# Nanobody design against a Fulvimarina C-type lysozyme inhibitor domain-containing protein

Target sequence: MRIATEMKTIGGLAALLTLVLSGSAAAQTAEEITIQVTGPVDRQEITYACQDDQMETPARITVDYINLPNGNLAIVPVAGRPTVFALTLANSGSKYVSKSLVWWTRGNRGDLYDELRGGVEEAYVCRVVKD

Starting nanobody (VHH): QVQLQESGGGLVQAGGSLRLSCAASGRTFIDYNMGWFRQAPGKEREFVATINALIGGRYYTDSVKGRFTISRDNAKNTVYLQMNSLKPDDTAVYYCAADPDLGRRSLSPEEYDYWGQGTQVTVSS

In silico complex, binder last:
């Protein structure tokens, strides 16, 4: 499954945001969702090294941040599939949620955890890596 | 429902290698934590290796680190255990297991809902 976002600025009137969802099943094809927004759109891609104290080696994930005038999204690979997390309220940093999963960032650190499975105390601790 | 089918067991000389396969069937098993467990005669079933669904983290019991490698091929719905430098103490029935709960590490057998029938691995000295 793949989410692709294409953004256009049209004289300050509207930007076209296109999301592409794809499946790997034999008969499935990618689907596109277009969302029109008014105002600036920003997109950033950041790669993290994630681990807990029991993993043999850190795992890398690449998170795609999409900042819209009326909403902020983080596209986090869950089971290798791009997954939409929406920004919610937090006392510090930025907290993004998708069902029971939480992606909580503060500076160069992110915590990926499941509120139903130990919460932040059982998080994968992720740190930005530079390429 | 997930159904699991192991293959690749057999008799091998100490120092040899085997590759176990676990074919899973169901809607989508990419979302499952997948694990290998083993049980020697007269012993409790023990954790060998897990590949986590959430971020692809791989976990091993200490006695197999550096010798065994777990991997998955989502296109083939299959999980593998590459077993190198085999020792007589690795002799056991090996079980594939699946846990649909993405939030778990799944390092113990009680966390798994689905189990294969097992495949025998025998390492002769």
């Amino acid at each position: 499954m793949r989410i692709a976002t294409e953004m256009k600025t049209i004289g300050g009137l509207a930007a076209l945001l296109t999301l592409v969802l794809s499946g790997s099943a034999a008969a499935q094809t990618a689907e596109e969702i277009t969302i029109q927004v008014t105002g600036p759109v920003d997109r950033q891609e950041i790669t993290y090294a994630c681990q807990d104290d029991q993993m043999e080696t850190p795992a890398r994930i690449t998170v795609d941040y999409i900042n819209l005038p009326n909403g902020n999204l983080a596209i986090v690979p869950v089971a290798g599939r791009p997954t939409v997390f929406a920004l919610t309220l937090a006392n510090s940093g930025s907290k993004y949620v998708s069902k029971s999963l939480v992606w909580w960032t503060r500076g160069n650190r992110g915590d990926l955890y499941d509120e139903l499975r130990g919460g932040v105390e059982e998080a994968y601790v992720c740190r930005v890596v530079k390429d | 429902q997930v159904q699991l089918q192991e293959s690749g067991g057999g008799l091998v000389q100490a120092g040899g290698s085997l590759r176990l396969s676990c074919a899973a069937s169901g809607r989508t098993f990419i979302d499952y934590n997948m694990g290998w467990f083993r049980q020697a005669p007269g012993k409790e079933r023990e954790f060998v290796a897990t590949i986590n669904a959430l971020i692809g983290g791989r976990y091993y019991t200490d006695s197999v680190k550096g010798r065994f490698t777990i991997s998955r091929d989502n296109a083939k719905n299959t999980v593998y255990l590459q077993m190198n430098s085999l020792k007589p103490d690795d002799t056991a029935v090996y079980y594939c297991a699946a846990d649909p709960d993405l939030g778990r590490r799944s390092l113990s057998p009680e966390e798994y809902d689905y189990w294969g029938q097992g495949t025998q691995v025998t390492v002769s000295s």

The site combined target strand residues, including Val78, Arg81, Asp114 and Tyr124, with loop residues such as Asp52, Glu56, Ala79 and Arg117. Numbering is sequential along each chain, not an antibody scheme. All structures and binding outcomes here were computed, not measured. Each candidate was built on the incumbent, the best design up to that point.

## 1. Position 58

With isoleucine in place of Arg58 in CDR2, the nanobody was predicted to bind no differently. Both residues made a backbone-to-backbone hydrogen bond with target Glu56, which probably explains why the side chain mattered little. The starting design remained the incumbent.

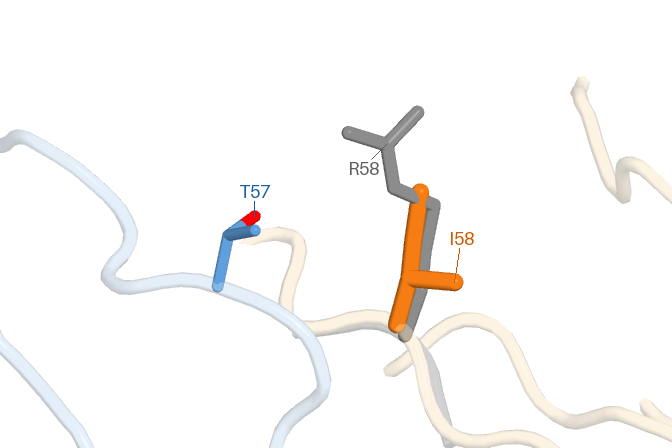
Isoleucine in place of Arg58 near target Thr57, with old side chains gray, new ones orange and target residues blue. In every panel, a dashed line is a polar contact in that particular model; only those that persist from model to model count as bonds in the text.

## 2. Position 30

Engineered into CDR1, arginine in place of Ile30 tightened predicted binding and was carried forward. Isoleucine had simply rested against target Arg81. Arginine kept that contact and added a hydrogen bond to the backbone of target Ala79. Its long, polar side chain apparently suited this spot despite the neighboring positive charge.

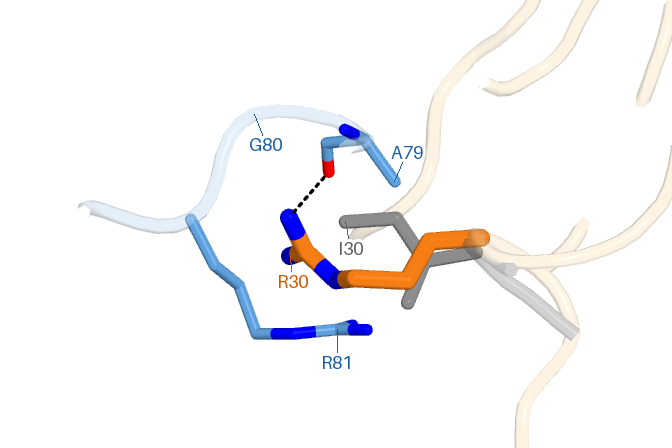
Arginine in place of Ile30, with target Ala79, Gly80 and Arg81.

## 3. Position 54

Isoleucine in place of Leu54 in CDR2 made modelled binding far worse and was dropped. Leucine had nestled against target Val78, Leu112 and Tyr124, with a backbone hydrogen bond to target Ala79. The variant could not be placed reliably. Isoleucine branches nearer the backbone, so this hydrophobic patch seemed to select for shape.

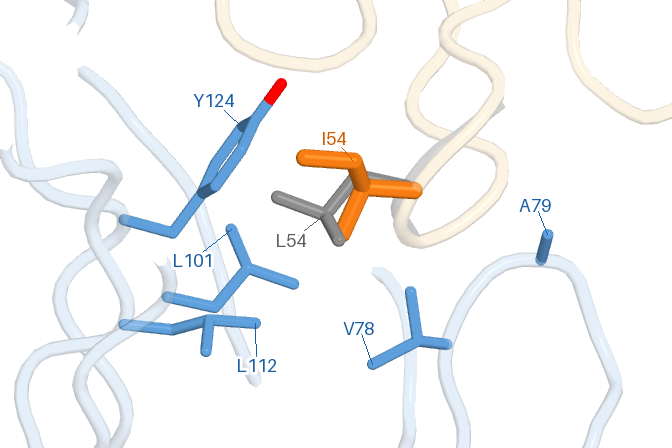
Isoleucine in place of Leu54, with target Val78, Ala79, Leu101, Leu112 and Tyr124.

## 4. Positions 30, 103 and 105

The candidate with leucine in place of Arg30, phenylalanine in place of Gly103 and histidine in place of Arg105 behaved as a severely compromised binder in the model and was discarded. Leu30 only grazed target Ala79 and Arg81. In CDR3, Phe103 gained contact with target Leu101 and Asp114. His105 still engaged target Tyr124 but lost arginine's salt bridge to target Asp52 and hydrogen bond to the target's Glu122 backbone. The polar losses may have outweighed the new packing.

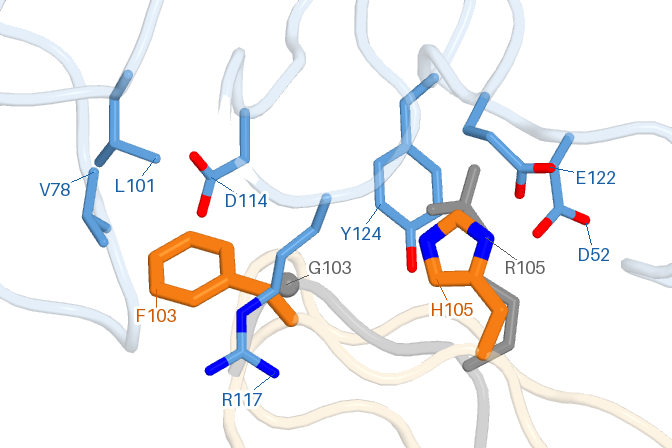
Histidine in place of Arg105 and phenylalanine in place of Gly103, with target residues including Asp52, Asp114 and Tyr124.

## 5. Positions 30 and 53

The sequence containing lysine in place of Arg30 and arginine in place of Ala53 was predicted to bind much more loosely and was not kept. No dependable binding arrangement emerged. Ala53 had sat at the edge of target Ala79, where arginine might crowd CDR2, while lysine might not reproduce Arg30's contacts.

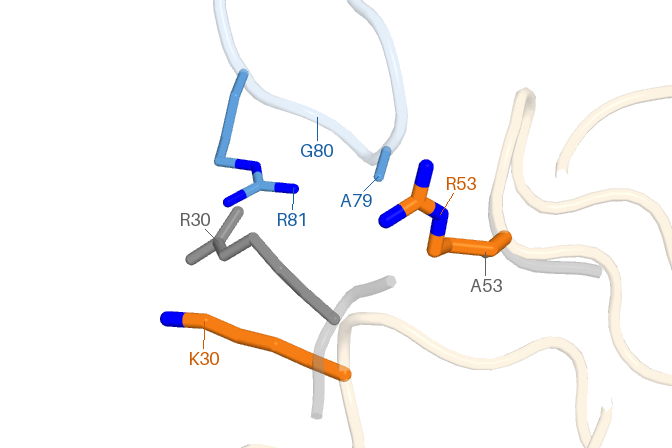
Lysine in place of Arg30 and arginine in place of Ala53, with target Ala79, Gly80 and Arg81.

## 6. Position 30

The variant with phenylalanine in place of Arg30 was expected to bind less avidly than the incumbent, which stayed. The ring lay against target Ala79 and Arg81, and binder Ala53 and Asn74 gained hydrogen bonds to Ala79's backbone. However, arginine's own hydrogen bond disappeared, as did binder Asp31's salt bridge to target Arg81, suggesting that the ring disturbed the local polar contacts.

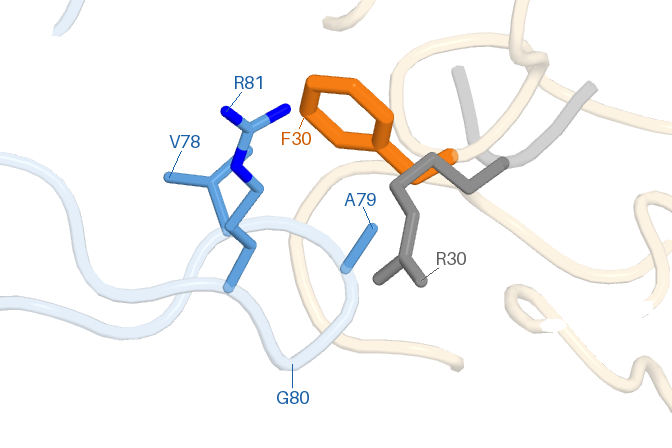
Phenylalanine in place of Arg30, with target Val78, Ala79, Gly80 and Arg81.

## 7. Positions 58, 102 and 103

All told, isoleucine in place of both Arg58 and Leu102, with serine in place of Gly103, gave stronger predicted binding and a new incumbent. Where glycine had hardly reached the target, Ser103 hydrogen-bonded to target Asp114 and touched target Arg117. Ile102 brushed target Val78, Ile58 kept its backbone bond, and binder Arg105 lost its hydrogen bond to target Tyr124. Since Ile58 alone had been neutral, the CDR3 pair probably helped, although their effects were not separated.

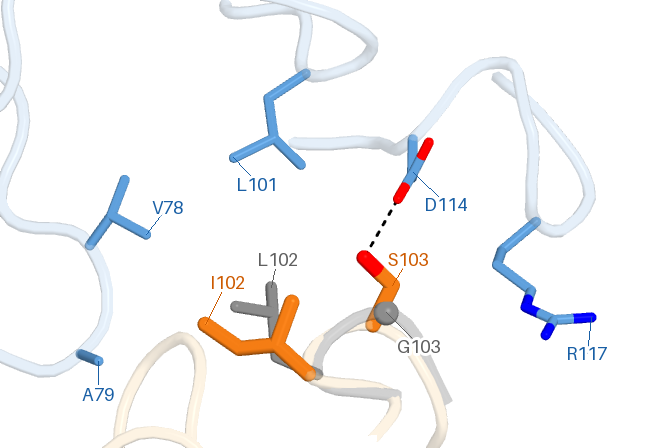
Serine in place of Gly103 and isoleucine in place of Leu102, with target residues including Val78, Asp114 and Arg117.

## 8. Positions 52, 58 and 107

Introduced together, isoleucine in place of Asn52 and tyrosine in place of both Ile58 and Leu107 greatly loosened computed binding and were rejected. Ile52 lacked asparagine's hydrogen bond to target Tyr124, and Tyr58 lost the backbone bond to target Glu56. Tyr107 leaned on target Gln54, but binder Arg30 lost contacts with target Ala79 and Arg81. The added bulk may have shifted how the loops sat.

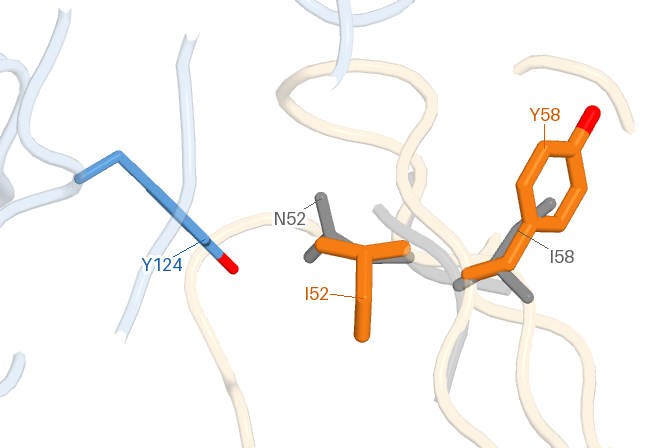
Tyrosine in place of Ile58 and isoleucine in place of Asn52, with target Tyr124.

## 9. Positions 31 and 59

Phenylalanine in place of both Asp31 and Tyr59 made the nanobody a far worse predicted binder, and neither was retained. The complex was too uncertain to interpret. Asp31 had paired with target Arg81, and Tyr59 had hydrogen-bonded to target Asp52 and Tyr124. Phenylalanine has neither charge nor hydroxyl, so both losses could have contributed.

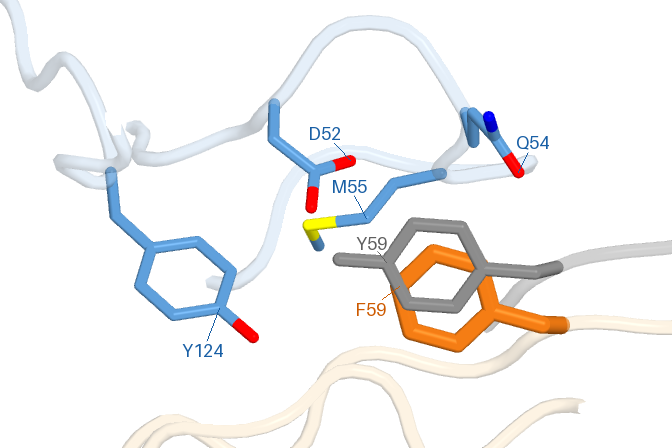
Phenylalanine in place of Tyr59, with target Asp52, Gln54, Met55 and Tyr124.

## 10. Position 57

With aspartate in place of Gly57, the candidate modelled as a badly compromised binder and was set aside. Glycine had only skimmed target Met55, yet the variant found no convincing fit. CDR2 may need glycine's backbone freedom here, or may lack room for a charged side chain.

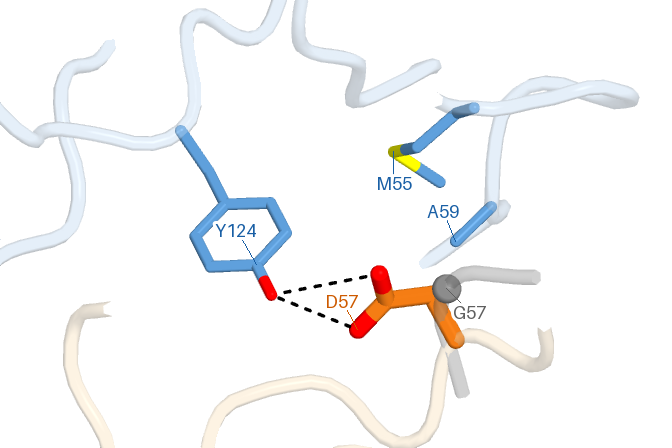
Aspartate in place of Gly57, with target Met55, Ala59 and Tyr124.

## 11. Positions 52 and 58

The sequence with leucine in place of Asn52 and arginine in place of Ile58 bound far more loosely in prediction, leaving the incumbent unchanged. Arg58 kept the backbone bond to target Glu56, whereas Leu52 made only glancing contact with target Tyr124. Arginine and isoleucine had earlier been equivalent at 58, so a bulky hydrophobe at 52 was the likelier problem.

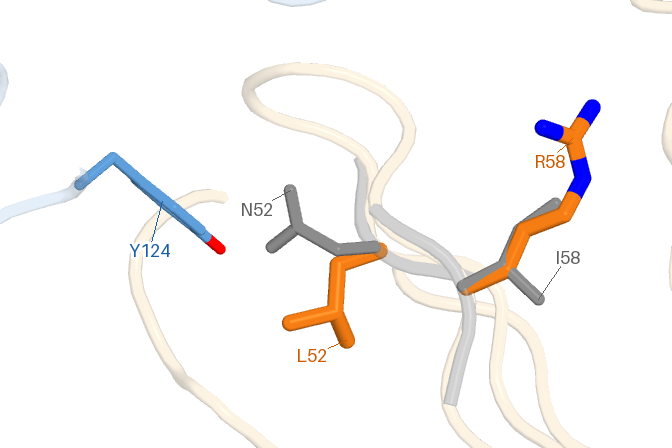
Arginine in place of Ile58 and leucine in place of Asn52, with target Tyr124.

## 12. Positions 53, 58 and 59

Glutamate in place of Ala53, phenylalanine in place of Ile58 and valine in place of Tyr59 gave a variant expected to bind far less avidly, and it was abandoned. It had no trustworthy pose. Valine could not supply Tyr59's hydrogen bonds and probably covered less of target Gln54 and Met55, but the other substitutions may also have disrupted CDR2.

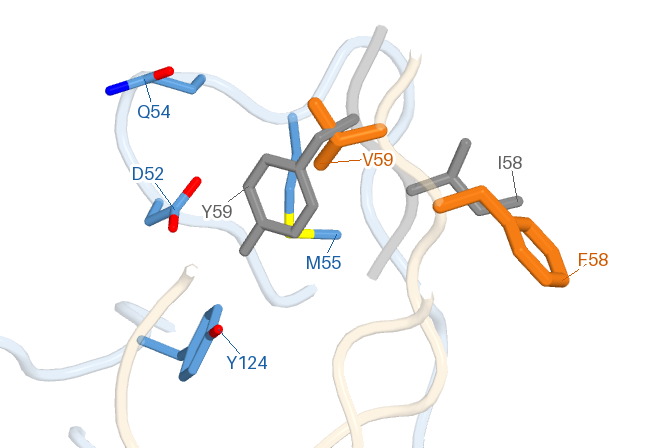
Valine in place of Tyr59 and phenylalanine in place of Ile58, with target Asp52, Gln54, Met55 and Tyr124.

## 13. Positions 31, 101 and 104

Overall, serine in place of both Asp31 and Asp101, with lysine in place of Arg104, weakened predicted binding and was not adopted. The serines gave up the salt bridges to target Arg81 and Arg117, respectively. Lys104 made no lasting contact, removing a like-charge approach to target Arg117, but that relief apparently did not compensate.

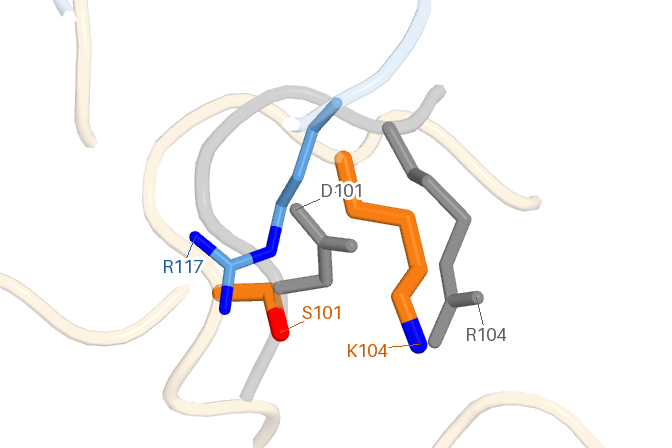
Serine in place of Asp101 and lysine in place of Arg104, with target Arg117.

## 14. Positions 55, 101 and 105

Built into the incumbent, threonine in place of Ile55, arginine in place of Asp101 and lysine in place of Arg105 sharply loosened modelled binding and were dropped. No reliable complex formed. Ile55 had filled a hydrophobic patch of target Met55, Ala59, Ile61 and Tyr124, probably a poor setting for smaller, polar threonine. Arg101 might repel target Arg117, and lysine offers fewer hydrogen-bond donors than Arg105 did. Their shares could not be separated.

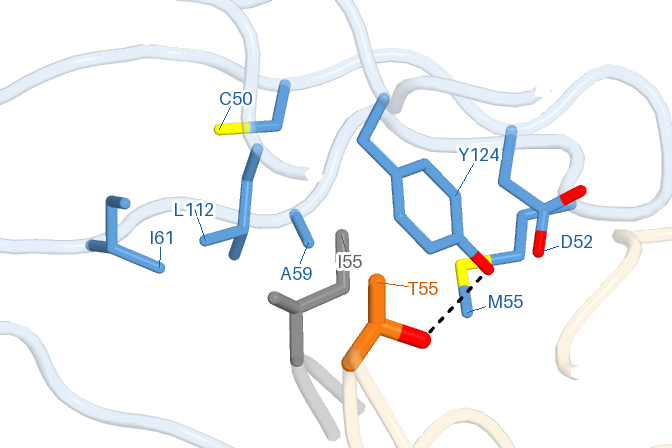
Threonine in place of Ile55, with target residues including Met55, Ala59, Ile61 and Tyr124.

## 15. Positions 30 and 59

Valine in place of Arg30 and isoleucine in place of Tyr59 made predicted binding far worse, so the incumbent stood. Val30 no longer held the target, and Ile59 retained only the contact with target Gln54. Gains elsewhere, including a salt bridge from binder Lys65 to target Glu56, seemingly could not offset the shorter, nonpolar side chains.

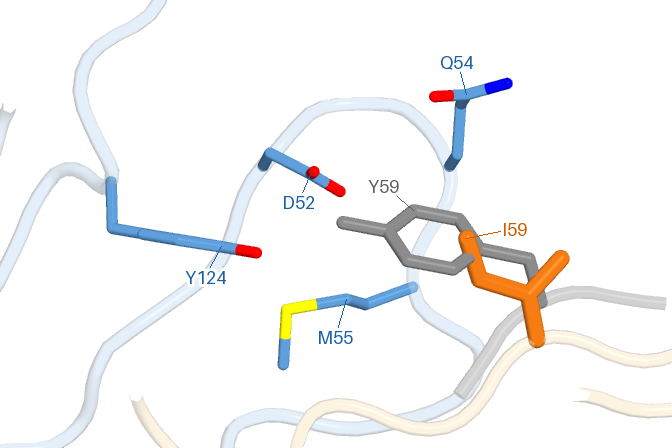
Isoleucine in place of Tyr59, with target Asp52, Gln54, Met55 and Tyr124.

## 16. Positions 29 and 52

The candidate with isoleucine in place of Phe29 and serine in place of Asn52 behaved as an improved binder in the model and became the incumbent. The contacts did not explain this: position 29 made no persistent target contact, Ser52 lost the hydrogen bond to target Tyr124, and binder Arg30 lost its bond to target Ala79. Neither bond was therefore essential. Serine's small size or a reshaped CDR1 may have helped.

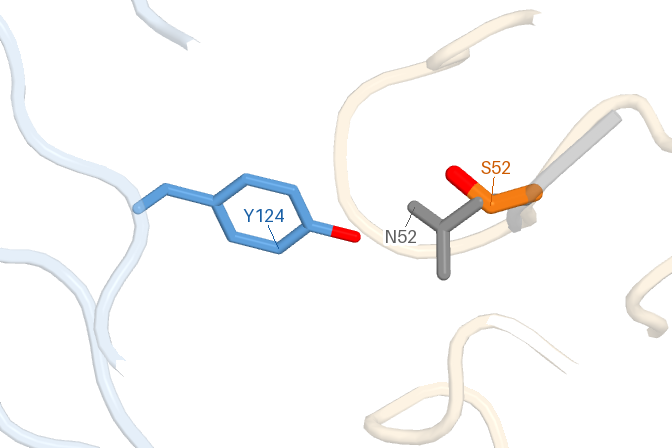
Serine in place of Asn52, with target Tyr124.

## Best design

Candidate 16 was best overall, with a confidently modelled interface and far stronger predicted binding than the start. It carried Ile29, Arg30, Ser52, Ile58, Ile102 and Ser103.

Final sequence: QVQLQESGGGLVQAGGSLRLSCAASGRTIRDYNMGWFRQAPGKEREFVATISALIGGIYYTDSVKGRFTISRDNAKNTVYLQMNSLKPDDTAVYYCAADPDISRRSLSPEEYDYWGQGTQVTVSS

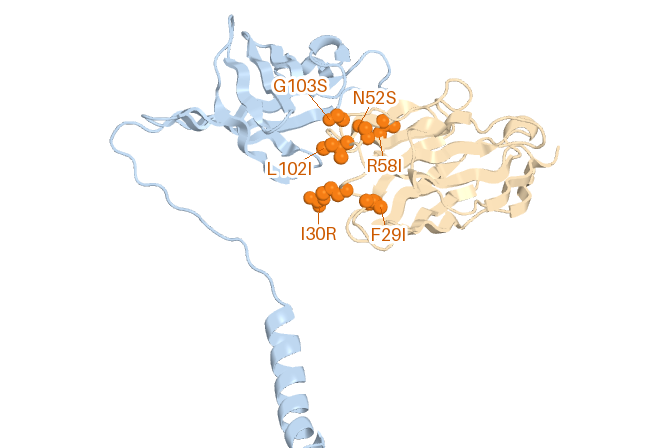
The final complex, with target pale blue, binder pale orange and side chains differing from the start as orange spheres.

## What the target wants

The predictions favored a hydrophobic CDR2 center: binder Leu54 against target Val78, Leu112 and Tyr124, and binder Ile55 against target Met55, Ala59 and Ile61. Around it, they favored Tyr59's hydrogen bonds to target Asp52 and Tyr124, a small hydroxyl at binder 103 for target Asp114, and arginine at binder 30. Binder Asp31, Asp101 and Arg105 supplied opposite charges for target Arg81, Arg117 and Asp52, respectively. Binder position 58 bonded through its backbone and accepted arginine or isoleucine.

The clearest binder substitutions to avoid, each tested alone, were isoleucine at 54, aspartate at 57 and phenylalanine at 30. Combined substitutions argued less directly against bulky hydrophobes at 52, large charged residues at 53, aromatics at 58, replacing Tyr59 and removing the salt bridges.